# Fitting a nanobody to an XRE family transcriptional regulator

The surface this nanobody covers on its target, an XRE family transcriptional regulator, is a patchwork of helices and loops. Positively charged arginines lie alongside hydrophobic side chains and stretches of accessible backbone, so a binder meets several kinds of chemistry in a small area.

Target sequence: MDKDLAHRNILSRFYQALDDLIAKKIIRGVNTYCRLYGIDRRNLTKQREDLSRSIFDVSWLVPLVSVYNISATWLLTGTGEMYT

Starting nanobody: QVQLVESGGGSVQPGESLRLSCQASGRPVSSFPVAWYRQAPGKQRELVARIGLLGGTSYGDSAWGRFTISRDNTRNTVYLQMTSLNVEDTAVYYCNGLVPSRDDLSELTDYWGRGTQVTVSS

Here is the predicted structure of the unmutated complex.
Amino acid sequence: MDKDLAHRNILSRFYQALDDLIAKKIIRGVNTYCRLYGIDRRNLTKQREDLSRSIFDVSWLVPLVSVYNISATWLLTGTGEMYT
Amino acid sequence: QVQLVESGGGSVQPGESLRLSCQASGRPVSSFPVAWYRQAPGKQRELVARIGLLGGTSYGDSAWGRFTISRDNTRNTVYLQMTSLNVEDTAVYYCNGLVPSRDDLSELTDYWGRGTQVTVSS
Repeated sequence: MDKDLAHRNILSRFYQALDDLIAKKIIRGVNTYCRLYGIDRRNLTKQREDLSRSIFDVSWLVPLVSVYNISATWLLTGTGEMYT
Repeated sequence: QVQLVESGGGSVQPGESLRLSCQASGRPVSSFPVAWYRQAPGKQRELVARIGLLGGTSYGDSAWGRFTISRDNTRNTVYLQMTSLNVEDTAVYYCNGLVPSRDDLSELTDYWGRGTQVTVSS
């Protein structure tokens, strides 16, 4: 698999899942996610603006899976449903 | 209800170290994210350091490389270890907790301590 494509696709799904949690009112916004899990909001925003950037921290994915029932398989591969 | 009490502030010389403590009561400190903010006279309050529910940490530009946030669950306390202090670090340092409601864990309330003064002067 093209490493650059896999990187961008995983990040795209990360932001899609985050947006869905906000749309469902499960979290109030991006700043709330960053405050809850100790994430630098500026880096999260910069990475979203250019998915090819390498400022992503893999730990940003962990709360989606461990707290919000987002499927790890879906996040990493795009297969299956977003939620478990 | 949560209460946050900062301590450990004081006057130090440039280059010295200081450890601030934020002792929580009412809820386990492991059950909500904690952050340190600071406000110098005439300036806006700024983030210094944050520790999240799963242990993730992030730091403001002012703290980069010099400060470390940590959590001690047995003492119900969050620390800010500050090293290589300079006069620009002079400020009141505030502890913040973002605490979920007992009735609705998606409802989050900010709690603030009263602050502790740090003064760095030559």

Residues are numbered sequentially along each chain, without an antibody numbering scheme. All structures and effects here are computed rather than measured, resting on a model's assessment of the predicted interface.

At the start, the nanobody's Pro33, Arg50, Asn96, Leu98 and Asp110 surround target Arg35. Its CDR2 loop lies along target residues 36 to 40 and reaches Pro63, while framework Asp61 forms a salt bridge with target Arg42. Each step makes one mutation in the parent, meaning the best design so far.

## 1. Gly52 in CDR2

With methionine in place of Gly52, the nanobody is predicted to bind far worse. The glycine only grazes target Arg35, Leu36, Tyr37 and Gly38, and the mutant cannot be placed reliably on the target. A long side chain probably has no room where the chains pass so close.

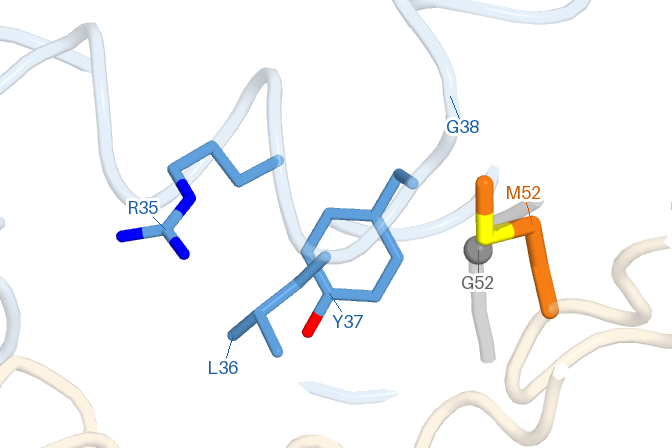
Methionine in place of Gly52, with the old residue in gray, the new one in orange, and target Arg35, Leu36, Tyr37 and Gly38 in blue. Dashes in these pictures mark polar contacts in a single prediction; only those that persist from model to model count as bonds in the text.

## 2. Arg50 in CDR2

Proline in place of Arg50 has a strongly negative predicted effect. The arginine rests against target Arg35 and Gly38, despite sharing a positive charge with the former. Proline removes that repulsion, yet no convincing complex emerges. Lost packing or a distorted backbone could outweigh any electrostatic relief.

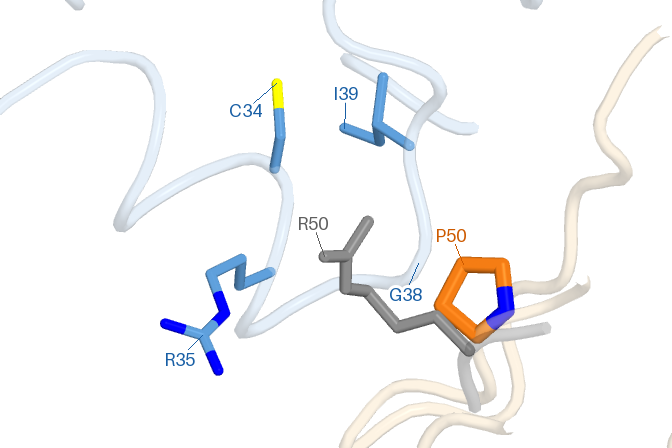
Proline in place of Arg50, beside target Cys34, Arg35, Gly38 and Ile39.

## 3. Pro33 in CDR1

Aspartate in place of Pro33 is predicted to destabilize the complex severely. The proline sits against target Arg35 and Leu36, whereas the mutant has no dependable binding position. An acid near an arginine looks attractive, but here it may bury a charge against the hydrophobic leucine.

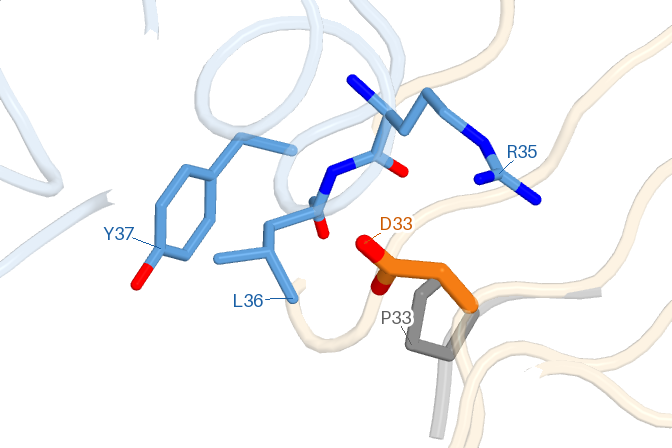
Aspartate in place of Pro33, overlaid on the parent's pose with target Arg35, Leu36 and Tyr37.

## 4. Pro33 in CDR1

With tyrosine in place of Pro33, the design is predicted to bind much worse. The model cannot settle on a complex, so it shows nothing replacing proline's contacts with target Arg35 and Leu36. Since both an acid and a large aromatic fare badly, proline's compact, rigid shape may be what fits.

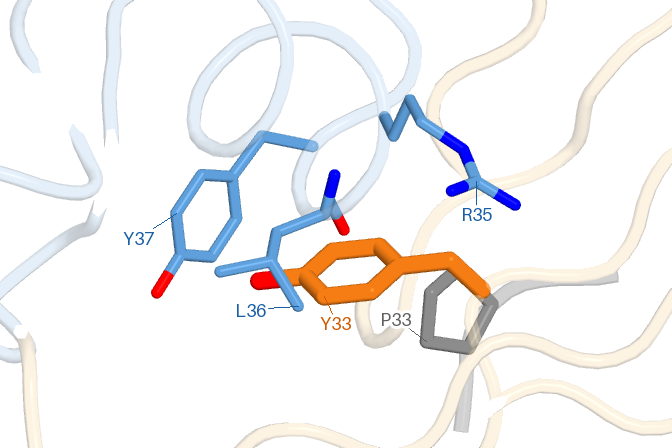
Tyrosine in place of Pro33, overlaid on the parent's pose with target Arg35, Leu36 and Tyr37.

## 5. Leu54 in CDR2

Isoleucine in place of Leu54 is expected to reduce affinity. Leucine contacts target Tyr37 and Pro63, while isoleucine keeps Pro63 but trades Tyr37 for Val62. The two side chains are the same size, which suggests that branching and reach toward the tyrosine ring matter.

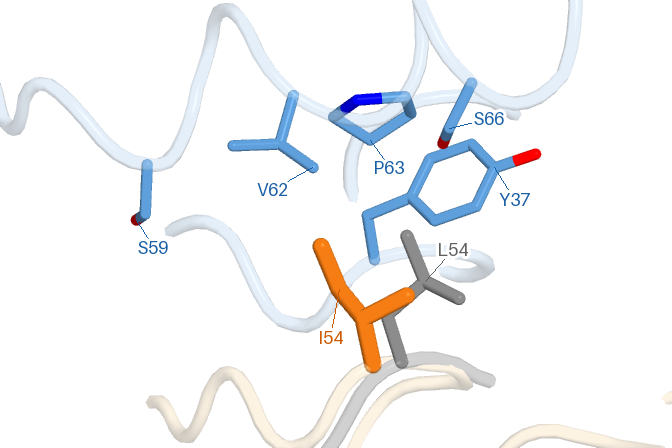
Isoleucine in place of Leu54, among target Tyr37, Ser59, Val62, Pro63 and Ser66.

## 6. Asp110 in CDR3

For leucine in place of Asp110, the predicted effect is negative and large. Aspartate forms a salt bridge with target Arg35, which leucine cannot do, and the mutant's placement becomes uncertain. The negative charge may be especially useful because the nanobody's own Arg50 is also near that arginine.

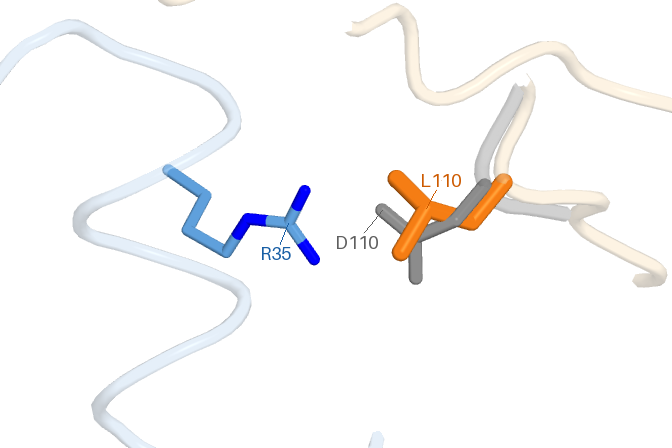
Leucine in place of Asp110, overlaid on the parent's pose with target Arg35.

## 7. Ser106 in CDR3

Tyrosine in place of Ser106 is predicted to stabilize the complex. Serine only brushes target Ile26, but tyrosine lies across Lys25, Ile26, Ile27 and Arg28 and makes a backbone hydrogen bond to Arg28. Next door, the nanobody's Glu107 gains a salt bridge with the same arginine.

A broad ring plausibly suits this loop, since even lysine and arginine offer long hydrocarbon stems to lean on. The Tyr106 design becomes the parent.

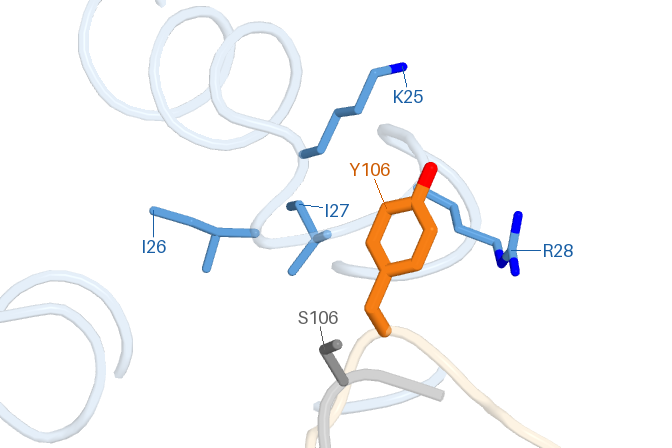
Tyrosine in place of Ser106, beside target Lys25, Ile26, Ile27 and Arg28.

## 8. Leu54 in CDR2

Glycine in place of Leu54 is expected to reduce affinity sharply. The side chain that spans target Tyr37 and Pro63 disappears, and no trustworthy pose remains. Together with step 5, this suggests that the spot needs hydrophobic bulk of a particular shape.

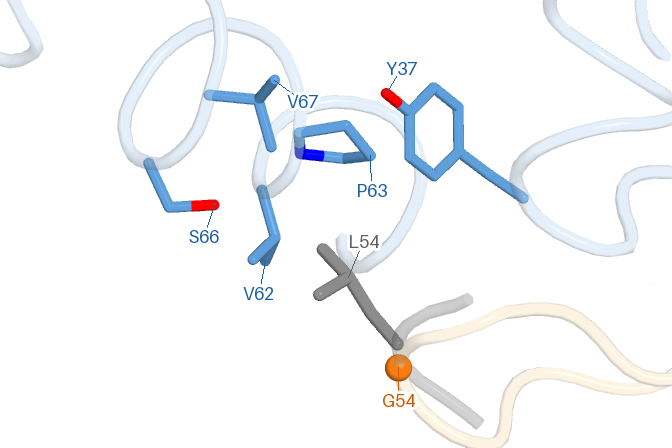
Glycine in place of Leu54, overlaid on the parent's pose with target Tyr37, Val62, Pro63, Ser66 and Val67.

## 9. Glu107 in CDR3

Glutamine in place of Glu107 leaves predicted binding about the same. The salt bridge with target Arg28 goes, and glutamine makes no consistent contact of its own. That bridge therefore seems to add little, making the tyrosine's own contacts the likelier source of the gain in step 7. The parent keeps Glu107.

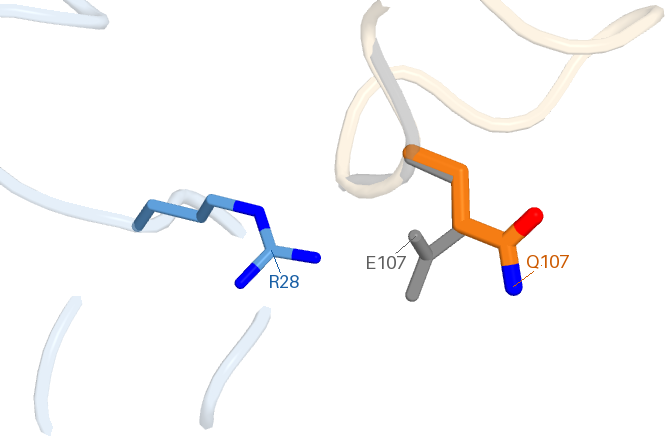
Glutamine in place of Glu107, shown with target Arg28.

## 10. Gly56 in CDR2

With phenylalanine in place of Gly56, the nanobody is predicted to bind better. Glycine skims target Tyr37 and Gly38, whereas the ring reaches target Ser59 and Val62. The nanobody's Ser58 also gains a hydrogen bond to the backbone of target Gly38. Covering the valine probably extends the hydrophobic contact around the nanobody's Leu54, and Phe56 is carried forward.

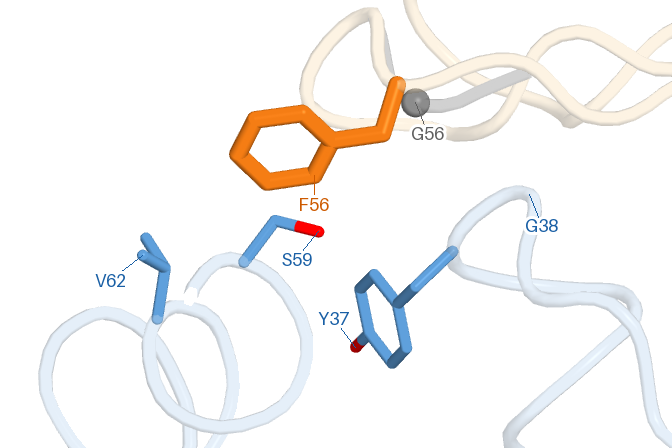
Phenylalanine in place of Gly56, near target Tyr37, Gly38, Ser59 and Val62.

## 11. Arg50 in CDR2

Tryptophan in place of Arg50 is predicted to destabilize the complex greatly. Arginine's fit against target Arg35 and Gly38 gives way to a poorly defined arrangement. Neither proline nor tryptophan substitutes for it, so a slender, flexible side chain may matter more than avoiding like charges.

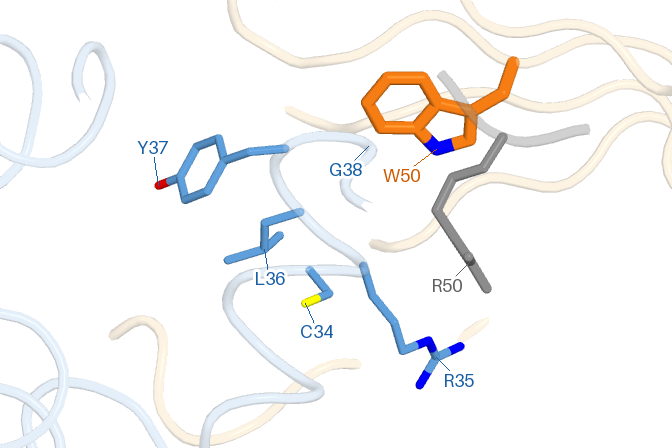
Tryptophan in place of Arg50, beside target Cys34 through Gly38.

## 12. Leu98 in CDR3

Glycine in place of Leu98 has a strongly positive predicted effect. Leucine presses against target Arg35, which glycine hardly reaches. Elsewhere, the nanobody's Leu53 gains packing with target Leu36, and its Glu107 with target Arg28. The hydrogen bond between the nanobody's Tyr106 and Arg28 now joins backbone to backbone.

The local contact does not explain the gain. Removing bulk or freeing the backbone may let the surrounding loops settle more closely. Gly98 joins the parent.

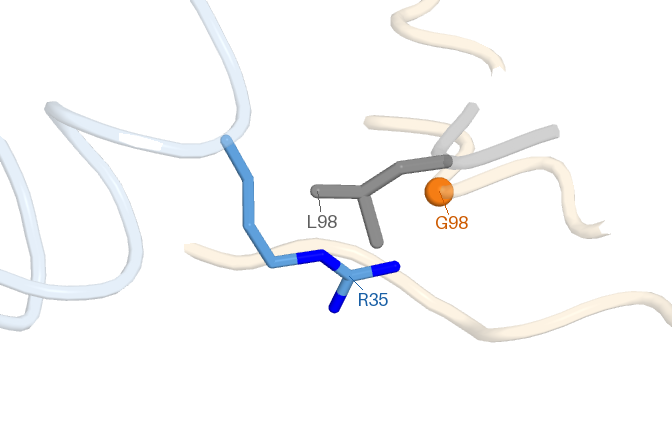
Glycine in place of Leu98, shown with target Arg35.

## 13. Tyr59 in CDR2

The predicted effect of aspartate in place of Tyr59 is essentially neutral. Tyrosine has only glancing contact with target Asp40 and Arg42, and aspartate with Asp40 alone. The position appears too peripheral for the new charge to matter, and the parent stays as it is.

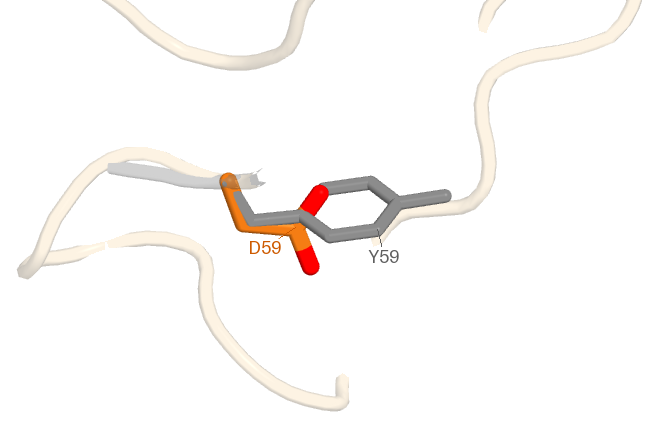
Aspartate in place of Tyr59, with no target residue near enough to draw.

## 14. Tyr106 in CDR3

Threonine in place of Tyr106 is expected to reduce affinity. In the current parent, tyrosine contacts target Lys25, Ile27 and Arg28. Threonine keeps only Ile27 and loses the backbone hydrogen bond, while the nanobody's Leu105 comes away from target Leu36. It is probably too short to span the loop.

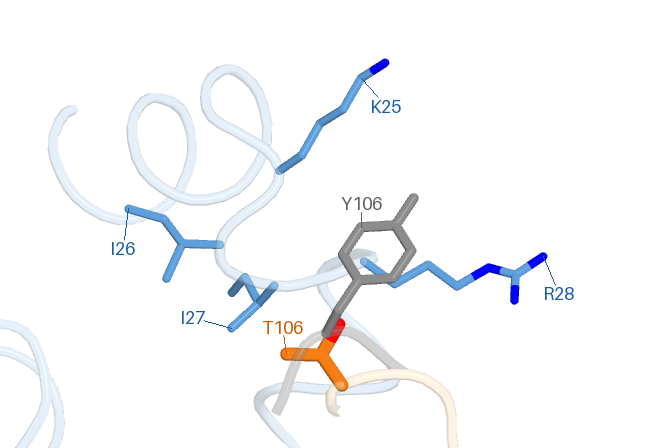
Threonine in place of Tyr106, beside target Lys25, Ile26, Ile27 and Arg28.

## 15. Tyr106 in CDR3

With leucine in place of Tyr106, the design is predicted to bind worse. Leucine still contacts target Lys25, Ile27 and Arg28, but the backbone hydrogen bond is lost, as is the packing of the nanobody's Leu105 against target Leu36. Beyond covering surface, tyrosine may hold this part of CDR3 in position.

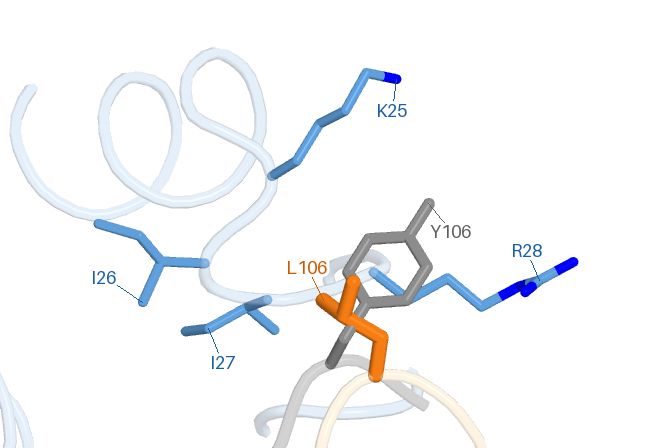
Leucine in place of Tyr106, beside target Lys25, Ile26, Ile27 and Arg28.

## 16. Phe56 in CDR2

Leucine in place of Phe56 is predicted to destabilize the complex. It retains the contact with target Ser59 but loses Val62. This supports the idea that phenylalanine helps by reaching the hydrophobic valine.

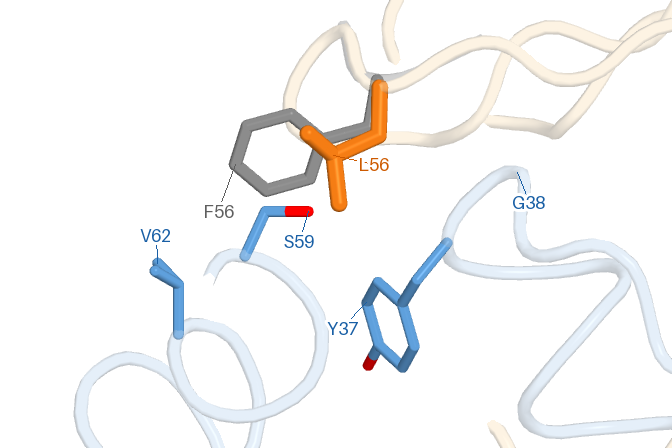
Leucine in place of Phe56, near target Tyr37, Gly38, Ser59 and Val62.

## 17. Thr57 in CDR2

Isoleucine in place of Thr57 leaves expected affinity roughly unchanged. Both residues make only faint contact with target Gly38. The nanobody's Ser58 gains packing against target Ile39 but loses a hydrogen bond to the Gly38 backbone, possibly an even trade. The parent keeps Thr57.

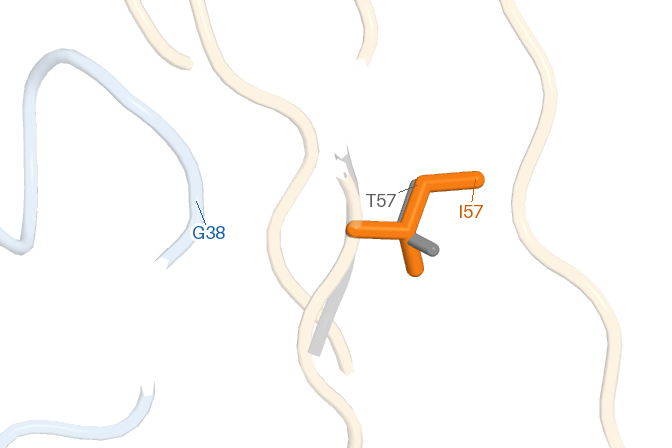
Isoleucine in place of Thr57, shown with target Gly38.

## What this target wants from a binder

The best design is the one from step 12, which combines Phe56, Gly98 and Tyr106. It is predicted to bind far better than the starting nanobody, and its interface is modelled with confidence.

Final nanobody: QVQLVESGGGSVQPGESLRLSCQASGRPVSSFPVAWYRQAPGKQRELVARIGLLGFTSYGDSAWGRFTISRDNTRNTVYLQMTSLNVEDTAVYYCNGGVPSRDDLYELTDYWGRGTQVTVSS

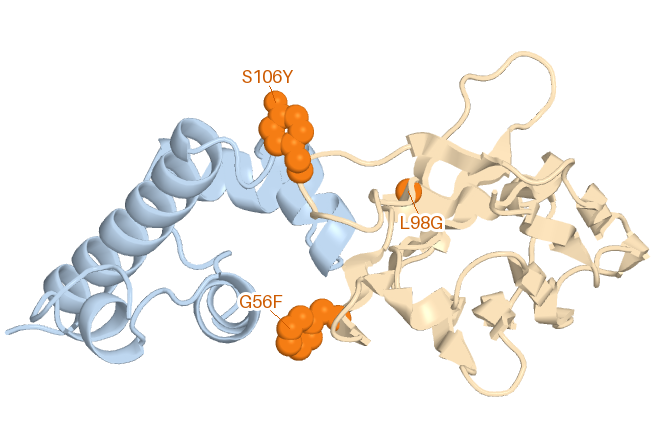
The final complex, with the target in pale blue, the nanobody in pale orange and the mutated positions as orange spheres.

Around target Arg35, the predictions favor an acid at nanobody position 110, a compact proline at 33 and arginine at 50, despite its charge. They also favor leaving room, with glycine preferred over the larger residue tested at both 52 and 98. The nanobody's Asn96 hydrogen bond and Asp61 salt bridge persist, though no step tests them.

On the target patch formed by Tyr37, Val62 and Pro63, the preferred partners are leucine at nanobody position 54 and phenylalanine at 56. Along the target loop from Lys25 to Arg28, the predictions favor tyrosine at 106, which combines broad packing with a backbone hydrogen bond.

The substitutions tried at nanobody positions 57, 59 and 107 make little predicted difference. The changes to avoid, by these predictions, are crowding Gly52, replacing Pro33 or Arg50, removing the charge of Asp110, reshaping or trimming Leu54, and exchanging either Phe56 or Tyr106 for a smaller, nonaromatic side chain.